# Nanobody variants against a Lactobacillus DUF3850 protein

The target is a DUF3850 domain-containing protein from Lactobacillus.

Target sequence: MEKKTRKVLEKPRGVHILKIQPEYFRAQAEGKKNFEIRKNDRNFNVGDELWLREYDPKAEAYTENSLVVKVTYITSYMQQKDYVVLGTKLEAFVCSRCHDECEPEETTKLSNGEYICDFCKFILKEDEQ

Starting nanobody, numbered sequentially along the chain: EVQLVESGGGLVQPGGSLRLSCAASGFTIRNYIMGWFRQAPGQEREFVALIVGAGSIRDYSDSARGRFTISRDNAKNTVYLQMNSLKPEDTGVYFCAALDWLEDPFNENYEYWGQGTQVTVSS

Folding the sequences together gives this model.
């Protein structure tokens, strides 16, 4: 498989879409985990974004939760063949209700485990009254 | 009734540009992963681009990256594909497709499809 080398107009950057199990999602969301160990089947680069979609392997289903991290560092040092360690920085949550990206500081975790933006939090409180 | 209607295809010279549109009715595109696919004669349909939710989450095939831009207009419930620096290899029928937000876009079982619009790149 050969990659075409056309980098003159890489203005829009794509987002790599990856599954993440719930315990690792929580660690990323809480800022305790700032890396991903992955097979390099996407040709990851520093500056790429990863859309990490929470996937429960027992339920065999995605949840409503996801977040976006930026790749800040890449190394294959002491990894198995074709595996890399991606250093990551949390950029945003994706609101479970409206599906907009929201800044981590403008995001609330509900008791049911969902992450919602300030706007949807306001709407939820208004409906409860 | 759900419909996806593509438009904006045509004949263009190599190096030219086209803007495809996909107007959706019967559902709101905000709750769907919207994608563009293309099919050349005798070839399998291939992924070109996708856009999710508010539009900041976008992905492209290797052949489209850097040349094509997917975008959306919520007010018109319409998705666009801006195609620049077109090559003869981009020739084919371009399809718009929609997949529920919670599904896996890599399983290629998109729920709704348009009828397609022809793009021909030739001198």

All structures and outcomes here are computational predictions, and none has been tested experimentally.

## CDR2 and the surface around target Trp51

The first design swaps Ile57Met in the binder's CDR2, and predicted binding is reduced. Ile57 rests against target Trp51 and Val68, whereas the methionine variant cannot be placed reliably on the target. A compact, branched side chain probably suits this hydrophobic patch better than a long, flexible one. The starting sequence remains the current lead.

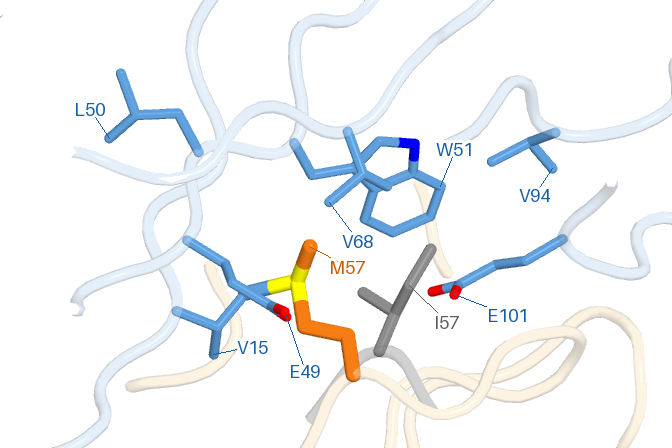
Ile57Met near target Trp51, Val68 and Glu101, with the old side chain gray, the new one orange and target residues blue. Here and below, any dashes link polar atoms that lie close in one sampled model; some don't hold up in repeat predictions, and the text doesn't count them.

Pairing Ile57Lys with Trp101His in CDR3 is computed to be strongly unfavorable. Binder Trp101 lies against target Trp51, Val94 and His99 and hydrogen-bonds to Glu64. The variant has no dependable pose, and either a charge on the hydrophobic patch or the smaller ring could be responsible.

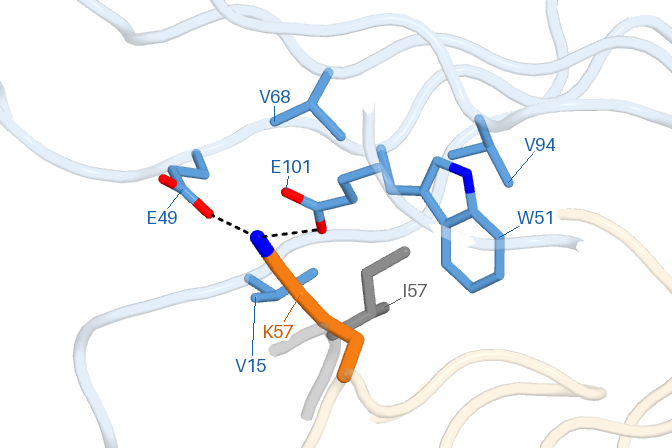
Ile57Lys with target Val15, Glu49, Trp51 and Val68.

With Leu50Trp and Gly53Ala, both in CDR2, the modelled interaction gets much weaker. Binder Leu50 sits against target Ile17, while Gly53 only grazes target His99. Both swaps add bulk, so crowding is plausible, but the resulting complex is too uncertain to show it.

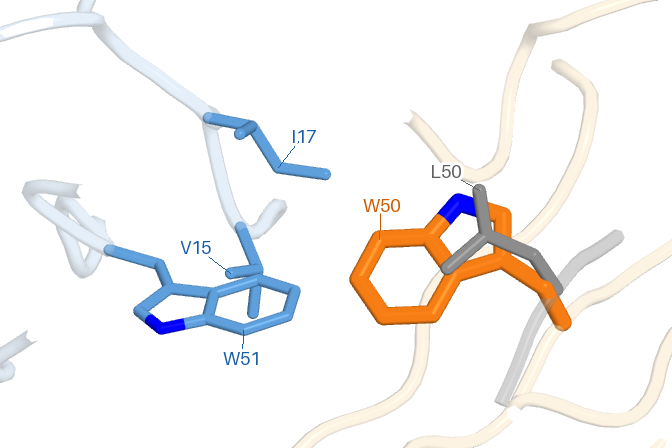
Leu50Trp with target Val15, Ile17 and Trp51.

The predicted effect of Leu50His alone is negative. Again the binder finds no convincing position. A polar imidazole is presumably a poorer partner than leucine for the aliphatic side chain of target Ile17.

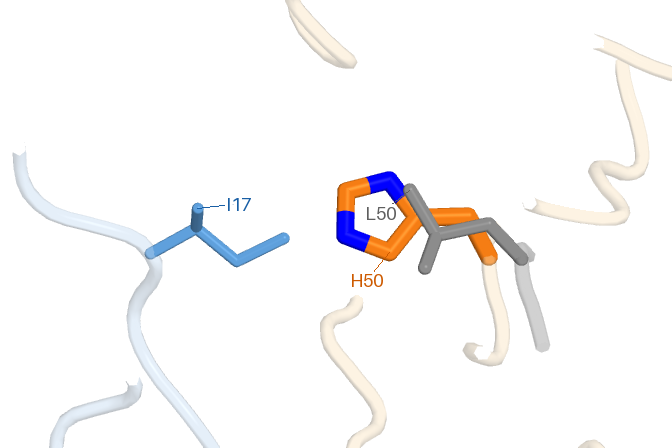
Leu50His beside target Ile17.

The next design combines Ala54Gly in CDR2 with Trp101Tyr in CDR3, and predicted binding is improved. Ala54 leaned on target Asp100; glycine instead makes a main-chain hydrogen bond with the backbone of target His99. Tyrosine preserves the contacts with target Trp51 and His99 and the backbone hydrogen bond to Arg53, gives up Val94, and hydrogen-bonds to Ser66 in place of Glu64. The gain could come from backbone freedom, a better-fitting ring or both. The two swaps enter the current lead together.

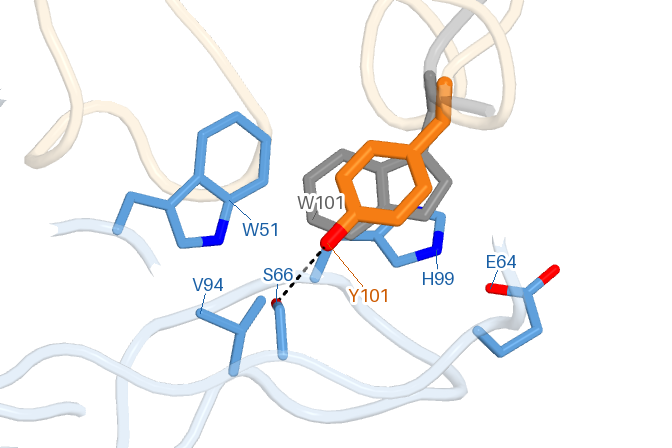
Trp101Tyr among target Trp51, Glu64, Ser66, Val94 and His99.

## CDR3 and the neighboring CDR2 contacts

Asn107Pro, further along CDR3, is computed to be favorable and is carried forward. Neither residue makes a lasting contact with the target, so proline may act by restricting the loop's shape. Elsewhere, binder Ile33 now meets target Trp51, Arg65 hydrogen-bonds to the backbone of target Arg13, and Asp104 forms a salt bridge with target Lys19. In exchange, the binder loses hydrogen bonds from Asn31 to target His99 and from Tyr101 to target Ser66, and its Phe106 leaves target Ile17.

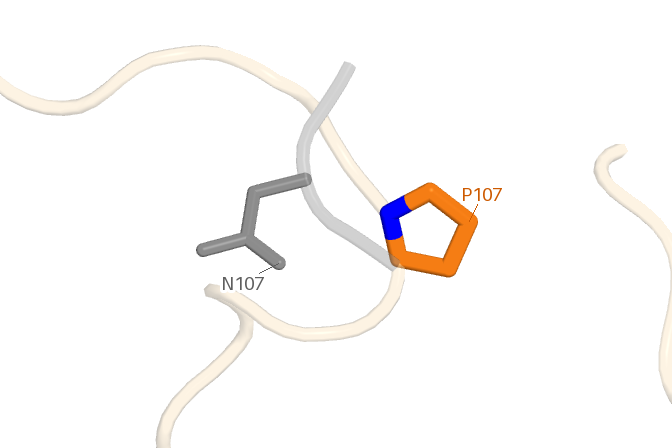
Asn107Pro, with the old binder superimposed on the new pose and no target residue near enough to draw.

Predicted binding is sharply reduced by Asp104Phe in CDR3. The aspartate pairs with target Lys19 and both touches and hydrogen-bonds to Tyr62. Phenylalanine lies against target Ile17 and Tyr62, but that added nonpolar contact apparently cannot replace the polar bonds. Binder Leu50 also loses target Ile17, and Arg65 its bond to target Arg13.

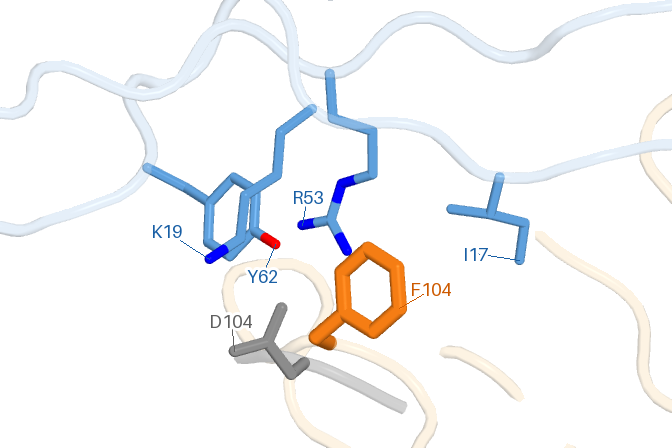
Asp104Phe with target Ile17, Lys19, Arg53 and Tyr62.

Gly54Arg in CDR2 together with Tyr101Ser in CDR3 has a strongly negative predicted effect, and no reliable complex emerges. Serine is probably too small to cover target Trp51 and His99 as tyrosine does, while arginine may be hard to fit where glycine skims target His99 and Asp100. The two effects cannot be separated here.

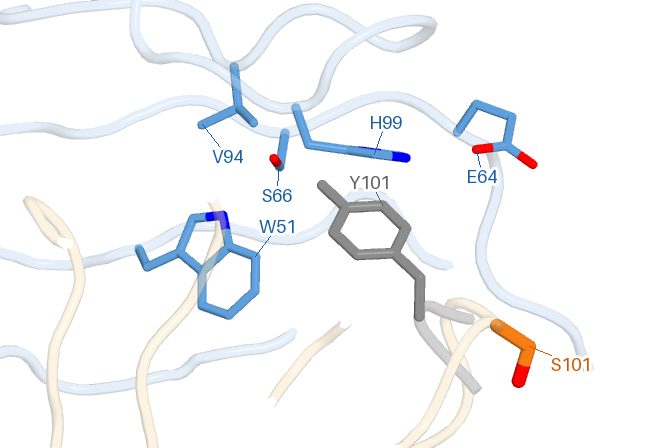
Tyr101Ser with target Trp51, Ser66 and His99.

When Leu50Arg and Ser56Arg are made together in CDR2, the modelled interaction gets weaker. Arg50 still contacts target Ile17. Arg56 lies along target Glu101 and makes a backbone hydrogen bond to it, where serine only brushed it. One reading is that a charge beside Ile17 costs more than this extra contact returns, though neither swap is tested alone.

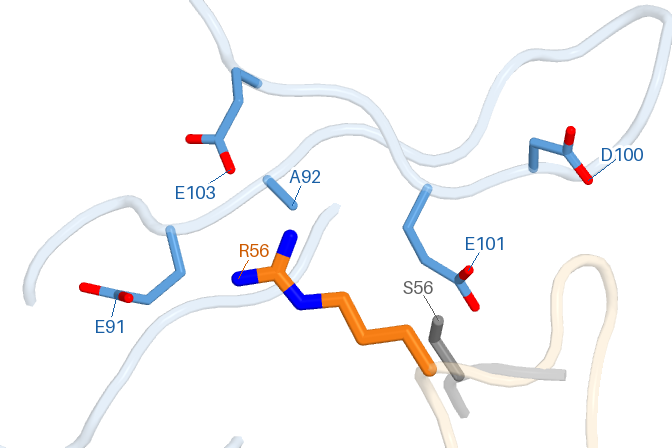
Ser56Arg near target Asp100, Glu101 and Glu103.

Asp59Gln, also in CDR2, leaves predicted binding essentially unchanged and is not kept. The aspartate lightly touches target Gly14, Val15 and Ile17; glutamine hydrogen-bonds to the Val15 backbone and settles against Ile17. Binder Arg65 loses its bond to target Arg13, which may cancel the gain.

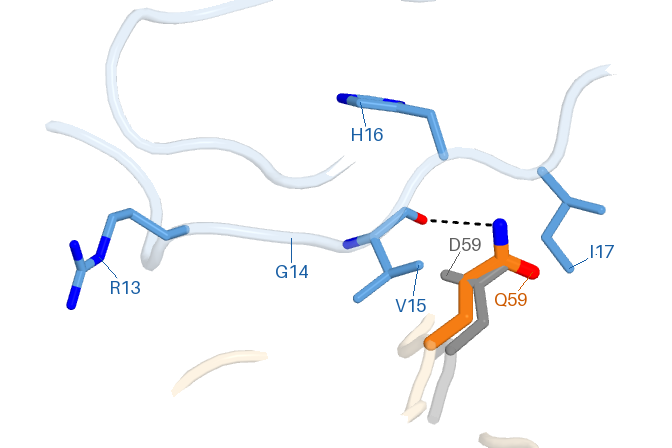
Asp59Gln alongside target Arg13 through Ile17.

A design carrying Arg58Lys in CDR2 and Asp104Arg in CDR3 is computed to be highly unfavorable, and its placement is uncertain. Binder Arg58 bonds to target Val15 backbone to backbone, which lysine could in principle also do. Charge reversal beside target Lys19 is therefore the likelier cause, although the pair does not prove it.

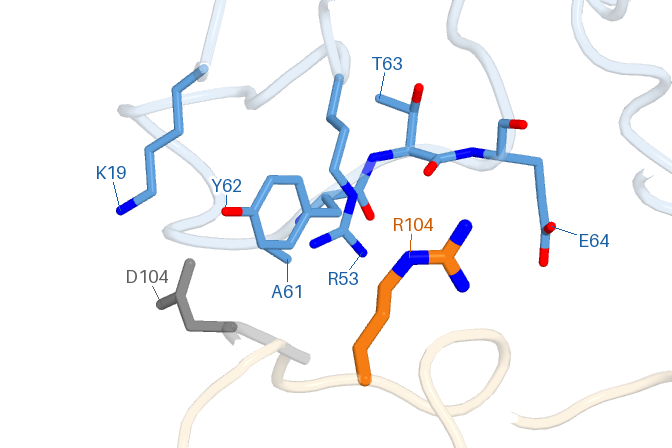
Asp104Arg, with the variant superimposed on the earlier pose, near target Lys19, Arg53 and Tyr62.

With Leu102Arg in CDR3, the modelled interaction becomes much weaker. Leucine rests on target Glu64, and arginine keeps that contact while adding a salt bridge. Binder Ser56 gains a hydrogen bond to target Glu101, and Arg65 loses its bond to target Arg13. These contacts do not explain so large a drop, a reminder that an extra salt bridge need not help.

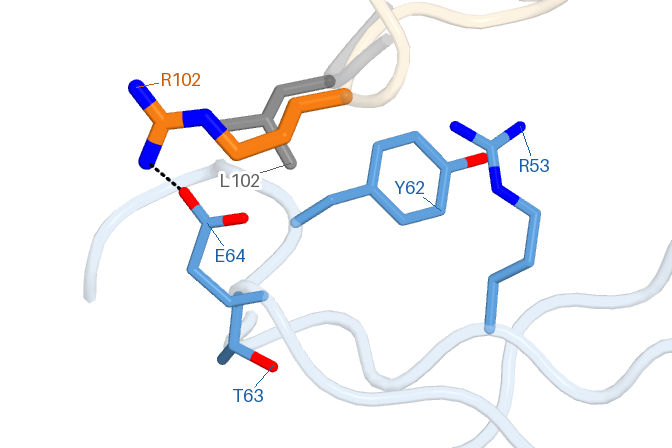
Leu102Arg with target Arg53, Tyr62, Thr63 and Glu64.

Asp104Glu lengthens the CDR3 acid by one methylene, and predicted binding is greatly reduced. Glutamate retains the interactions with target Lys19 and Tyr62, while the binder again gains the Ser56 bond and loses the Arg65 one. The contacts alone do not account for the loss. Perhaps the longer side chain reaches the same partners only by straining or shifting the loop.

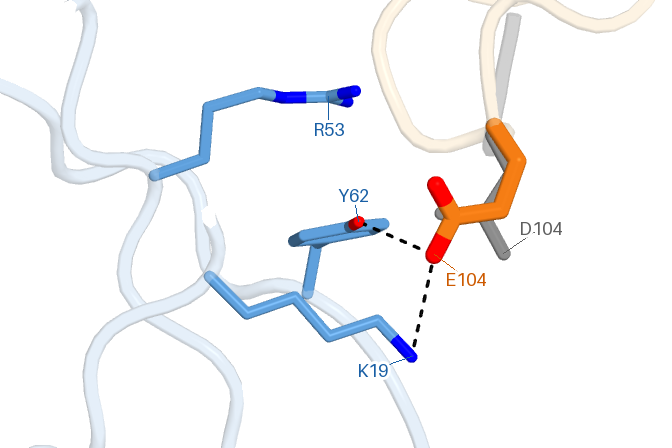
Asp104Glu with target Lys19, Arg53 and Tyr62.

## CDR1, the hydrophobic patch and the edge of CDR3

In CDR1, the predicted effect of Arg30Tyr is negative. In the current lead, Arg30 makes a backbone hydrogen bond to target His99. Tyrosine instead hydrogen-bonds to target Lys3, Asp100 and the backbone of Cys98, and lies against that cysteine. The new contacts offer no clear reason for the decline, though a positive charge may be useful near acidic Asp100.

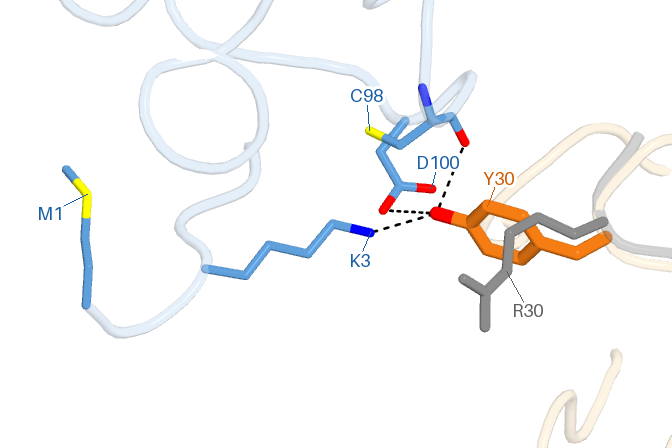
Arg30Tyr with target Met1, Lys3, Cys98 and Asp100.

Combining Ile57Phe in CDR2 with Tyr101Asn in CDR3 makes the modelled interaction far weaker, with no trustworthy pose. Both original residues touch target Trp51, with Ile57 also reaching target Val68 and Glu101, and Tyr101 reaching target His99. Phenylalanine may be too bulky for its site, asparagine too small and polar for the other, or both.

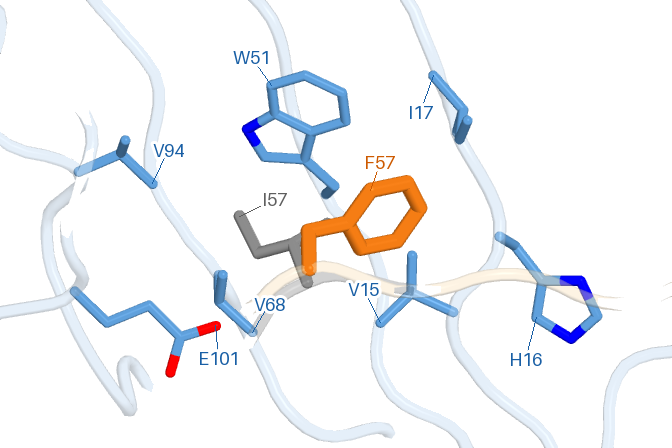
Ile57Phe, with the variant superimposed on the earlier pose, near target Ile17, Trp51, Val68 and Glu101.

Phe106Leu in CDR3 is computed to be favorable and joins the current lead. Neither side chain holds a steady contact with the target, and the only new interaction is a hydrogen bond from binder Ser56 to target Glu101. That bond also appears in poorer designs, so the benefit may instead come indirectly, from how CDR3 settles.

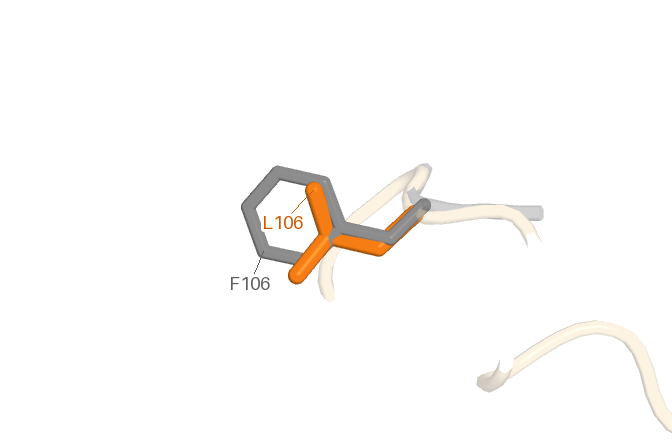
Phe106Leu, with no target residue close enough to draw.

## The whole interface

The best design overall carries Ala54Gly, Trp101Tyr, Phe106Leu and Asn107Pro, and its predicted binding is greatly improved over the start, in a confidently modelled complex.

Final sequence: EVQLVESGGGLVQPGGSLRLSCAASGFTIRNYIMGWFRQAPGQEREFVALIVGGGSIRDYSDSARGRFTISRDNAKNTVYLQMNSLKPEDTGVYFCAALDYLEDPLPENYEYWGQGTQVTVSS

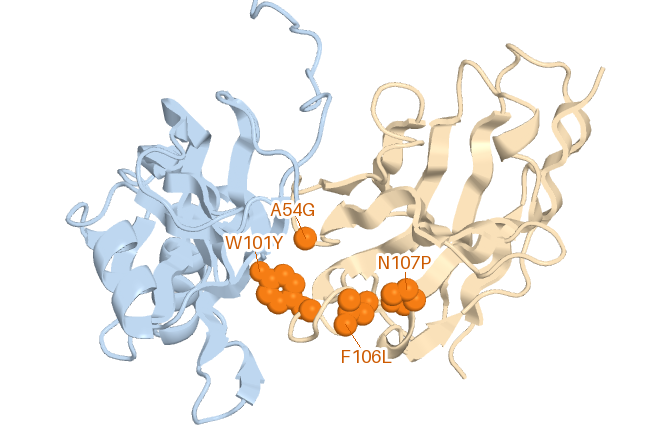
The final complex, with the target pale blue, the binder pale orange and side chains that differ from the start as orange spheres.

The predictions favor a binder that covers target Trp51, Val68 and Ile17 with moderately sized aliphatic side chains. Binder Ile33, Val52 and Ile57 gather around Trp51, Ile57 extends to Val68, and Leu50 meets Ile17 alongside Asp59. Binder position 101 appears to want a sizeable aromatic ring against target Trp51 and His99, and the best combination tried is tyrosine there with glycine at 54.

Polar contacts surround this patch. The clearest preference is for aspartate at binder position 104, facing target Lys19 and Tyr62, where even glutamate fares much worse. The binder's backbone bonds to target Val15 through Arg58 and to target Arg53 through Tyr101 and Glu103. Its Ser56 reaches target Glu101, and framework Tyr60 and Arg65 engage target Arg13. Away from direct contact, CDR3 does better with leucine at 106 and proline at 107.

The predictions argue against replacing binder Leu50 or Ile57 with longer, bulkier or more polar residues, and against small polar residues at 101, though much of that evidence comes from paired swaps. They also favor keeping Arg30 and Leu102, whose tested replacements form new polar contacts yet weaken the modelled interaction.